# A nanobody against the regulator of competence-specific genes

The starting nanobody covered a largely helical surface on the regulator of competence-specific genes from Pseudomonadota, where leucine, valine and alanine side chains lay among charged and polar residues.

Target sequence: MPLRRPPVPSTTPRATGEPALAALPGLGPKSQAMLAAAGIPDLTTLRRLGSVAAYARVKRSDPRASLNLLWGLEAALTGLPWQTVAREHRTSLLLALDALEEFGAPKTPRR

Starting nanobody: EVQLVESGGGLVQPGGSLRLSCAASGFVLSVYSMSWVRQAPGKGLEWVATILSDGSETYYVDSVKGRFTISRDNAKKSLYLQMNSLRAEDTAVYYCARTVVLDRGDYIEFVPAHRGQGTLVTVSS

Co-folded model of the target and the binder:
Amino acid sequence: MPLRRPPVPSTTPRATGEPALAALPGLGPKSQAMLAAAGIPDLTTLRRLGSVAAYARVKRSDPRASLNLLWGLEAALTGLPWQTVAREHRTSLLLALDALEEFGAPKTPRR
Amino acid sequence: EVQLVESGGGLVQPGGSLRLSCAASGFVLSVYSMSWVRQAPGKGLEWVATILSDGSETYYVDSVKGRFTISRDNAKKSLYLQMNSLRAEDTAVYYCARTVVLDRGDYIEFVPAHRGQGTLVTVSS
Repeated sequence: MPLRRPPVPSTTPRATGEPALAALPGLGPKSQAMLAAAGIPDLTTLRRLGSVAAYARVKRSDPRASLNLLWGLEAALTGLPWQTVAREHRTSLLLALDALEEFGAPKTPRR
Repeated sequence: EVQLVESGGGLVQPGGSLRLSCAASGFVLSVYSMSWVRQAPGKGLEWVATILSDGSETYYVDSVKGRFTISRDNAKKSLYLQMNSLRAEDTAVYYCARTVVLDRGDYIEFVPAHRGQGTLVTVSS
């Protein structure tokens, strides 16, 4: 006779599959608040945008945002130390920011 | 030092196929969306296709839909473009590009920020 196991209740109430933004290396509570104010409340949204687009959005809503936020965003996404980002990746990140203003990209409808 | 190296171009007859490859280094490919853009002789850059960082969505210019397939292998740090049913108007230098995605809700923009040296595709009888 087969034994029926009792249903297993959810053992992870309120568990999330991702850490809070403030818990990521390179980011803290201040960065999390600035990101949320710009419509970037979680890691899923941050991953979809990437560091450059996220920084540009924050900078538009809070012009006092500094490049330290950009280094922190890239560090959080890549797992690199922010000092490595600021030293070794700054030129490519700044070129990508500049490209946002120079490229007249055609609008592509959302699929 | 972002580096993107395209390969796999060549001469092919109309109706033929080619597979382009792009080797990425100097950045963490898995966090970046990537595109193929092309430049026909005497013309400006044309966006061809984009793939999101996790591969979840792909986008194509209308003229290549159903013929071209963009793909990525984040573990191999590589981007690909499978090109089938090639036509003379597909003749161009093809570039892979690291891409900033601007998601506006109603539409999406793709801004290539870095590109490689390109690989030439010639479609001719």

The structures and binding effects described here are plausible, but they were computed, not measured. Numbering is sequential along each chain, with no antibody scheme. Each mutant was made from the parent, the best design so far, and compared with it.

## CDR3 and the target helices

The first mutant changed V to G at position 100, G to N at 105 and F to W at 110. V100 had rested against target V52, A53 and L100, and F110 against target T108, while G105 had no regular partner. The edits were predicted to be severely damaging, and no reliable complex emerged. Glycine may have left a hydrophobic gap.

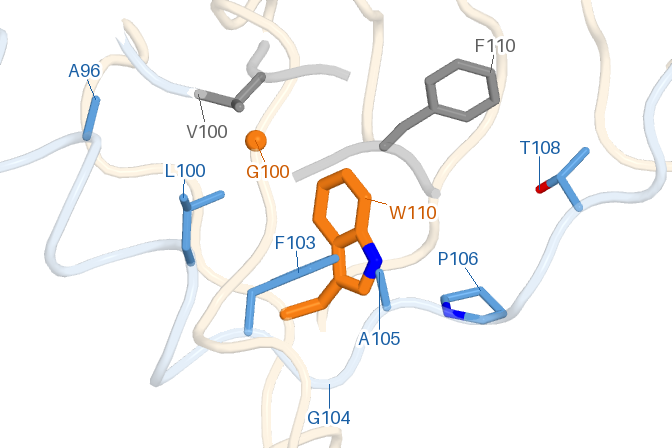
V to G at 100 and F to W at 110 are overlaid on the parent's pose near target L100 and T108, with old side chains gray, new ones orange and target residues blue. Throughout, dashed lines are the polar contacts of just the one model drawn; only those that persist from model to model count as bonds in the text.

Next came V to W at position 101, which had grazed target L49 and A53, and G to Q at 105. Predicted binding was far worse, with no convincing placement. The indole was possibly too large.

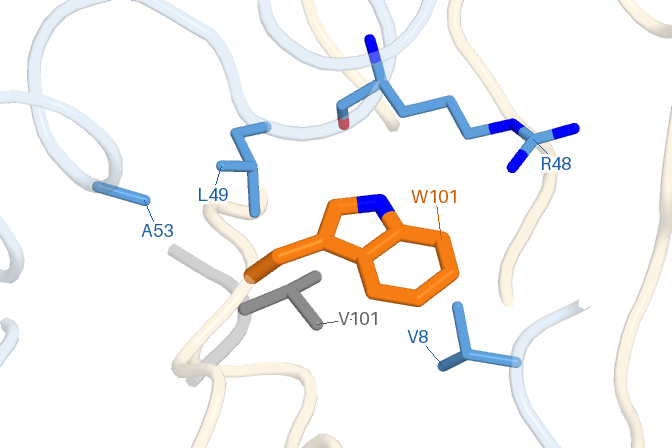
V to W at 101 is shown beside target L49 and A53.

L to F at position 102 and P to M at 112 replaced a contact with target L100 and a faint one with target A99. This mutant was predicted to bind much worse. Its geometry was uncertain, but losing proline could have loosened CDR3.

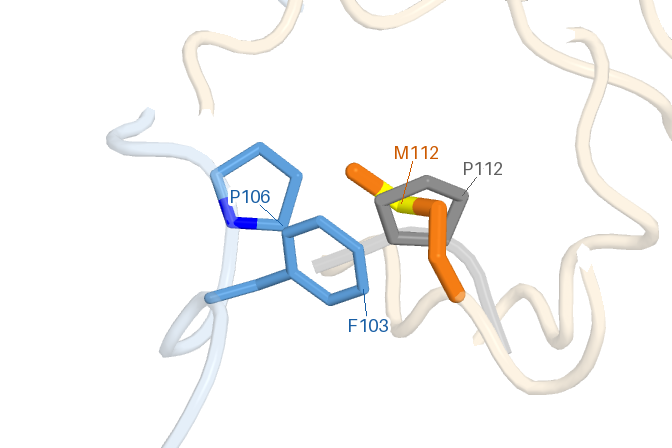
P to M at 112 appears with target F103 and P106.

G to L at position 105 and P to G at 112 altered two residues that had scarcely met the target. The pair was predicted to be very damaging and gave no dependable pose. Contacts did not explain this; backbone preferences might.

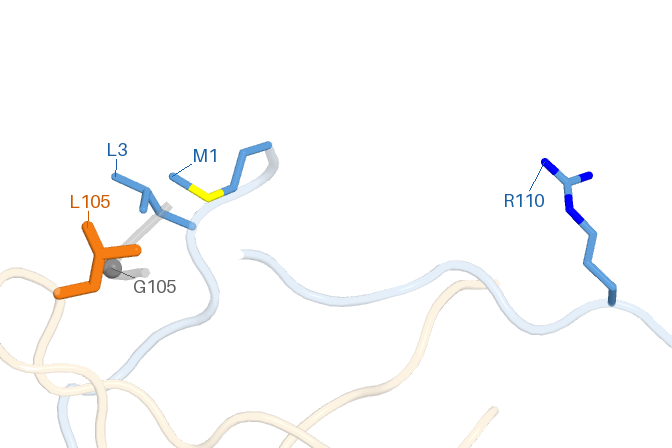
G to L at 105 is drawn with target M1, L3 and R110.

## CDR1 and the end of CDR3

Another mutant combined V to M at position 31, T to W at 58 and P to L at 112. V31 had lain against target L77 and T78, whereas T58 had no stable contact. Predicted binding fell steeply, leaving the pose unresolved. Proline loss was again a suspect, though never tested alone.

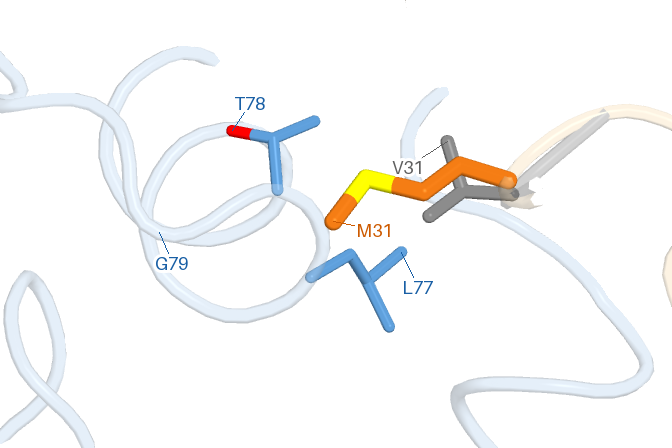
V to M at 31 is overlaid on the parent's pose beside target L77 and T78.

Y to R at position 32 and H to S at 114 replaced residues that had hydrogen bonded to target E74 and the target S92 backbone, respectively. The result was predicted to be highly damaging, without a trustworthy complex. Arginine's complementary charge may have been a poor substitute for ring packing, and serine may have lacked reach.

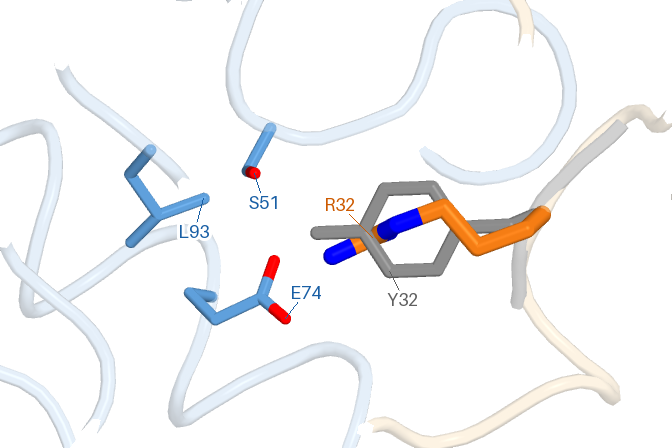
Y to R at 32 is overlaid on the parent's pose near target E74.

Y to Q at position 107 accompanied A to S at 113, where the old residues had touched target K107 and A96, respectively. Predicted to bind far better, this mutant became the parent. Q107 brushed target L3, S113 stayed against target A96, and binder E57 and Y59 gained a salt bridge and a hydrogen bond to target R5. Engaging the target's N-terminal tail probably helped, but neither edit could be credited alone.

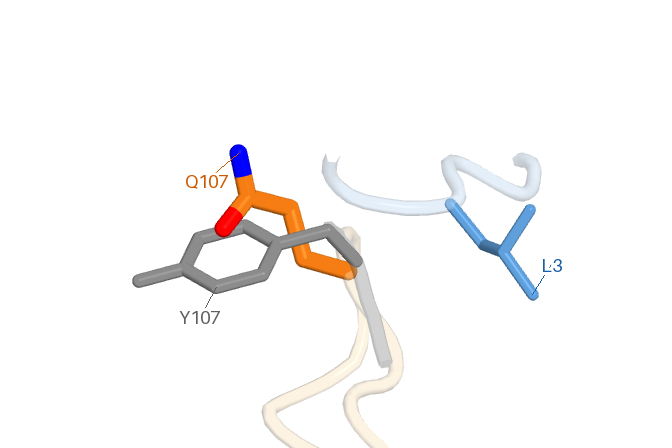
Y to Q at 107 is shown near target L3, with the old binder laid onto the new pose.

## The target's tail and nearby arginines

The next edits were Y to E at position 59 and I to W at 108. Y59 had contacted target L3 and R5, and I108 had shared a backbone hydrogen bond with target L3. Binding was predicted to be worse. The binder shifted, W108 met target R48, E59 had no lasting partner, and binder D103 lost its salt bridge to target R5. A looser hold on the tail was the likely cost.

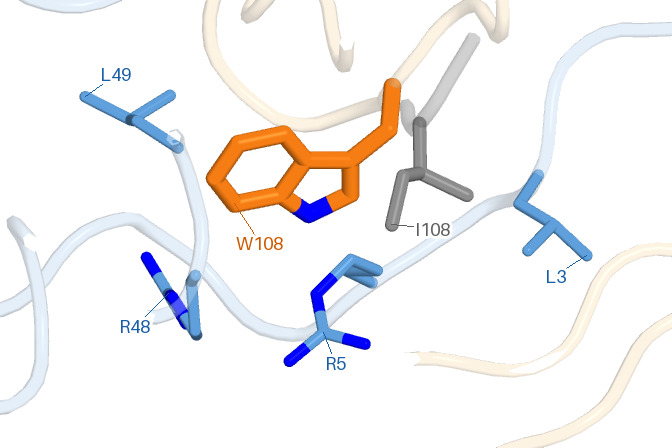
I to W at 108 appears among target L3, R5 and R48.

D to F at position 103, which had formed salt bridges with target R5 and R48, was paired with I to L at 108. These edits were predicted to be damaging. In an altered pose, F103 lay against target R48 and L49 and its backbone bonded to target R57, but binder E57, Y59 and L108 let go of the tail. The new packing apparently did not compensate.

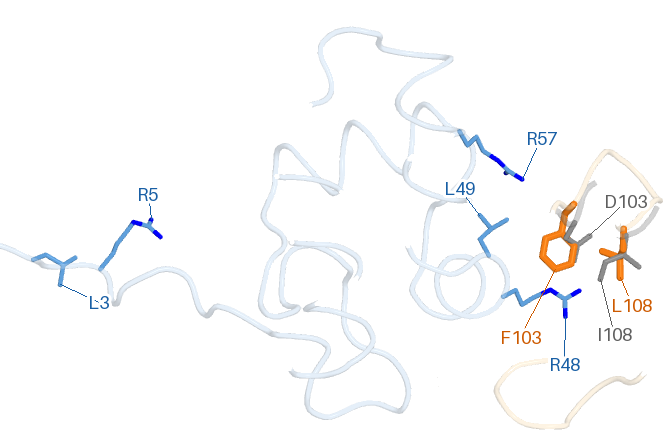
D to F at 103 and I to L at 108 are drawn with target R5, R48, L49 and R57.

Y to K at position 59 and I to D at 108 changed two partners of target L3. The prediction was far worse binding. The pose moved and D108 paired with target R48, while binder W47 lost target L3 and binder E57 and D103 lost target R5. Lysine may have been unwelcome near this arginine-rich stretch.

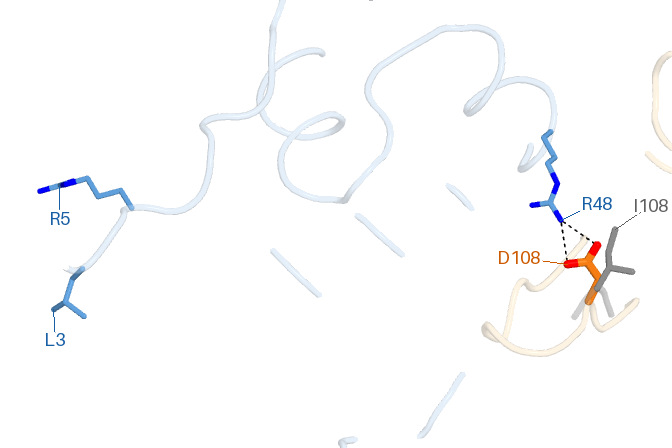
I to D at 108 is shown with target L3, R5 and R48.

## The CDR1 and CDR3 face

One mutant carried F to I at position 27, L to G at 102 and F to Y at 110. F27 had skimmed target H89, L102 had covered target L100 and F103, and F110 had met target L3. The set was predicted to be strongly damaging, and no clear arrangement resulted. Removing the leucine plausibly sacrificed hydrophobic burial.

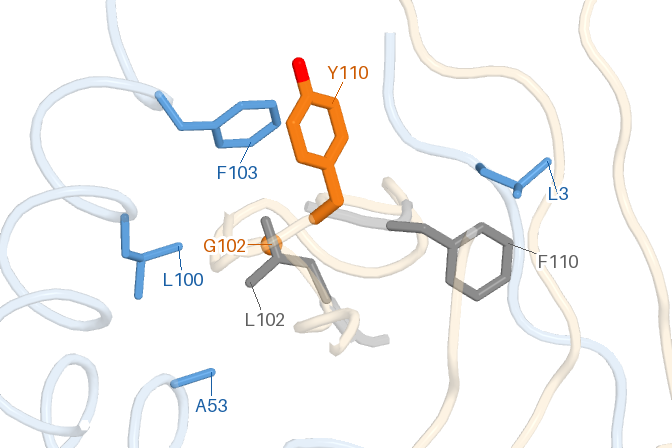
L to G at 102 and F to Y at 110 appear with target L3, L100 and F103.

R to K at position 98, V to L at 101 and D to N at 103 followed. R98 had bonded to the target S92 backbone, V101 had grazed target R48, L49 and A53, and D103 had paired with target R5 and R48. Predicted binding dropped sharply, with no secure placement. Asparagine lacks the charge for salt bridges, which may have contributed.

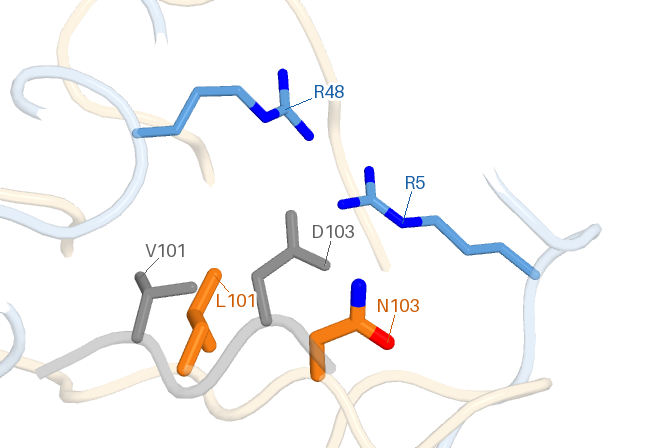
D to N at 103 and V to L at 101 are overlaid on the parent's pose near target R5 and R48.

S to H at position 33, T to D at 99 and Q to Y at 107 replaced two residues without stable contacts and one that had brushed target L3. The combination was predicted to be advantageous and became the parent. H33 hydrogen bonded to the target R48 backbone, the restored Y107 met target P7, and D99 remained unpartnered. In the shifted pose, framework V37 and L45 took up target L3 from binder W47 and Y59, while target R5 gained binder W47 and lost binder E57. A better-seated tail may explain the gain, although no edit was isolated.

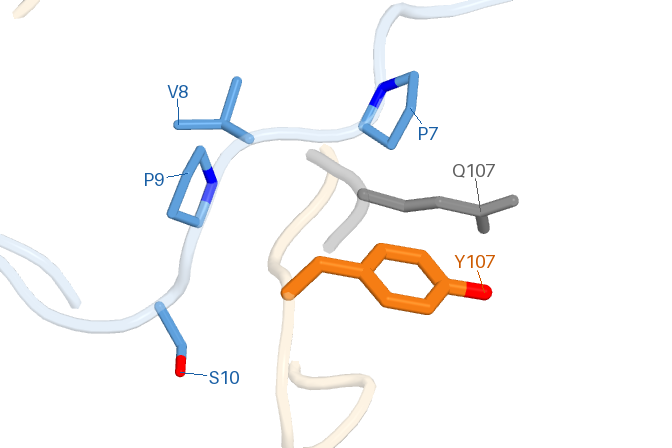
Q to Y at 107 is shown beside target P7 to S10, with the old binder laid onto the new pose.

F to T at position 27 and R to L at 104 altered light contacts, the first with target H89 and the second with target F103 and G104. The mutant was predicted to bind far worse and could not be placed reliably. Such faint contacts offered no explanation.

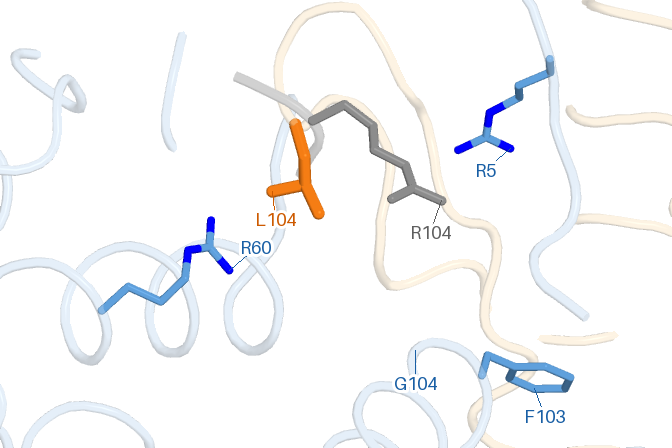
R to L at 104 is drawn with target R60, F103 and G104.

Then came R to S at position 98, V to F at 100 and F to Y at 110. R98 had just reached target S92, V100 had nestled among target V52, A96 and L100, and F110 had held target R5 and V8. These edits were predicted to be very damaging, with the complex left undefined. Together with the earlier glycine mutant, this suggested a valine-sized site at 100.

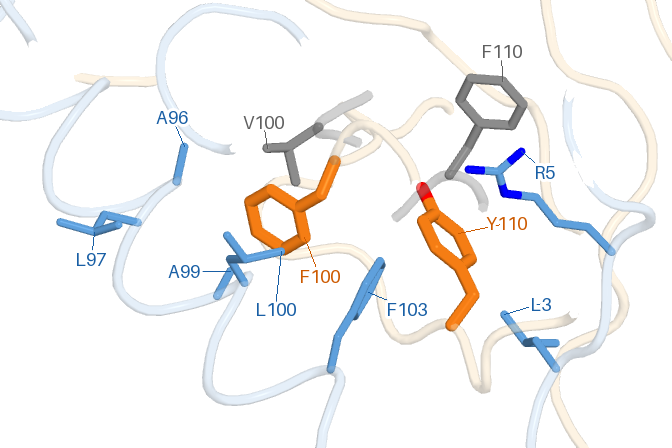
V to F at 100 and F to Y at 110 appear with target R5, A96 and L100.

## Around target R48 and the tail's prolines

L to D at position 52, which had grazed target R48, was joined by Y to F at 107, which had leaned on target P7. Far worse binding was predicted, without a credible pose. The contacts did not reveal whether the added charge or the missing hydroxyl mattered.

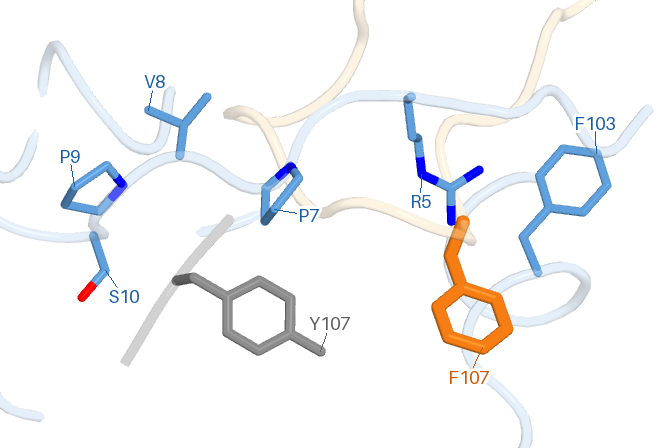
Y to F at 107 is overlaid on the parent's pose near target P7 and P9.

H to Q at position 33 and V to G at 101 replaced the residue bonded to the target R48 backbone and the one covering target L49 and A53. The pair was predicted to be severely damaging, and its placement was uncertain. Since mutants with larger residues at 101 also fared poorly, close size matching may matter there.

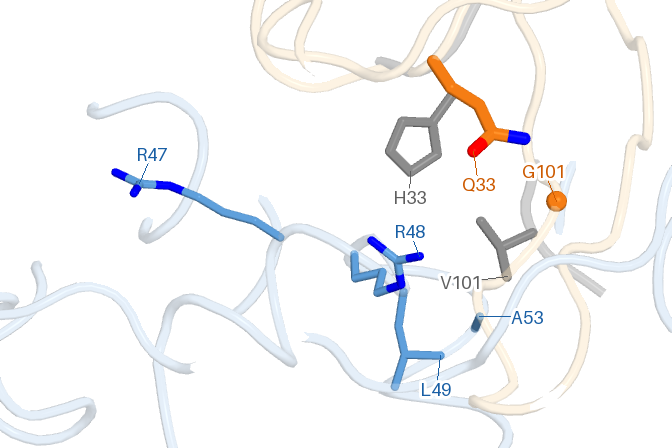
V to G at 101 and H to Q at 33 are overlaid on the parent's pose beside target R48, L49 and A53.

E to Y at position 109, F to Q at 110 and P to I at 112 all faced the tail. E109 had brushed target R5, F110 had held target R5 and V8, and P112 had touched target L3. This mutant was predicted to bind much worse. The binder moved, Y109 met target F103, and Q110 and I112 contacted target L3. Binder V28, Y32 and L45 lost packing with target L80, E74 and L3, respectively, which may have outweighed the new contacts.

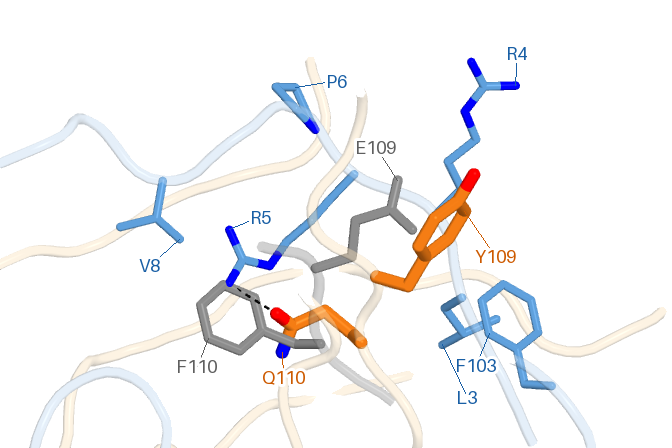
F to Q at 110 and E to Y at 109 are shown with target L3, R5, V8 and F103.

Y to I at position 59 came with D to N at 103 and D to R at 106. Y59 had covered target P6 and V8, D103 had paired with target R57, and the D106 backbone had bonded to target S10. The edits were predicted to be highly damaging and yielded no reliable structure. A more positive loop probably suited this basic surface poorly.

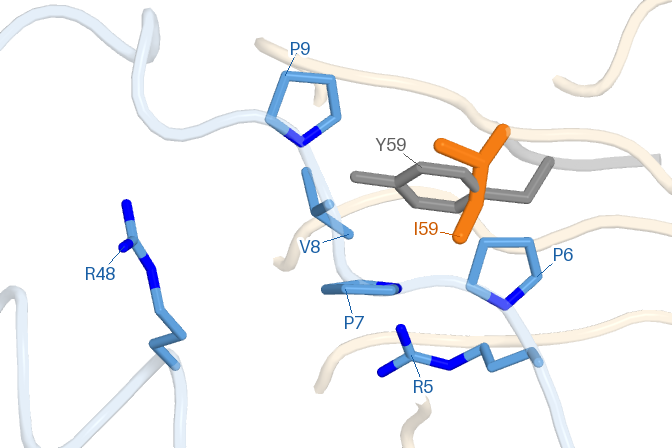
Y to I at 59 is drawn beside target P6 and V8.

## The whole interface

The best design, predicted to bind far better than the start and modelled with confidence, carried S to H at position 33, T to D at 99 and A to S at 113.

Final nanobody: EVQLVESGGGLVQPGGSLRLSCAASGFVLSVYHMSWVRQAPGKGLEWVATILSDGSETYYVDSVKGRFTISRDNAKKSLYLQMNSLRAEDTAVYYCARDVVLDRGDYIEFVPSHRGQGTLVTVSS

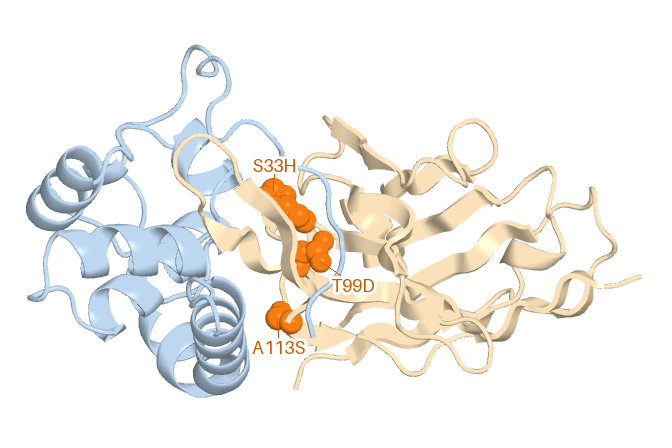
The final complex shows the target in pale blue, the binder in pale orange and side chains differing from the start as orange spheres.

The predictions favored a binder that held both the helices and the tail, although grouped edits leave individual preferences tentative. On the helices, they favored aliphatic V100, V101 and L102, flanked by hydrogen-bonding rings at Y32 and H33, a small residue at 113, and acidic E57 and D103 facing target arginines. Along the tail, they favored hydrophobic framework residues V37, L45 and W47, aromatic Y59, Y107 and F110, branched I108, and hydrogen bonds from the CDR3 backbone. They argued against shrinking or enlarging binder positions 100 to 102, neutralizing D103, replacing G105 or P112, or trading the hold on the tail for new contacts elsewhere.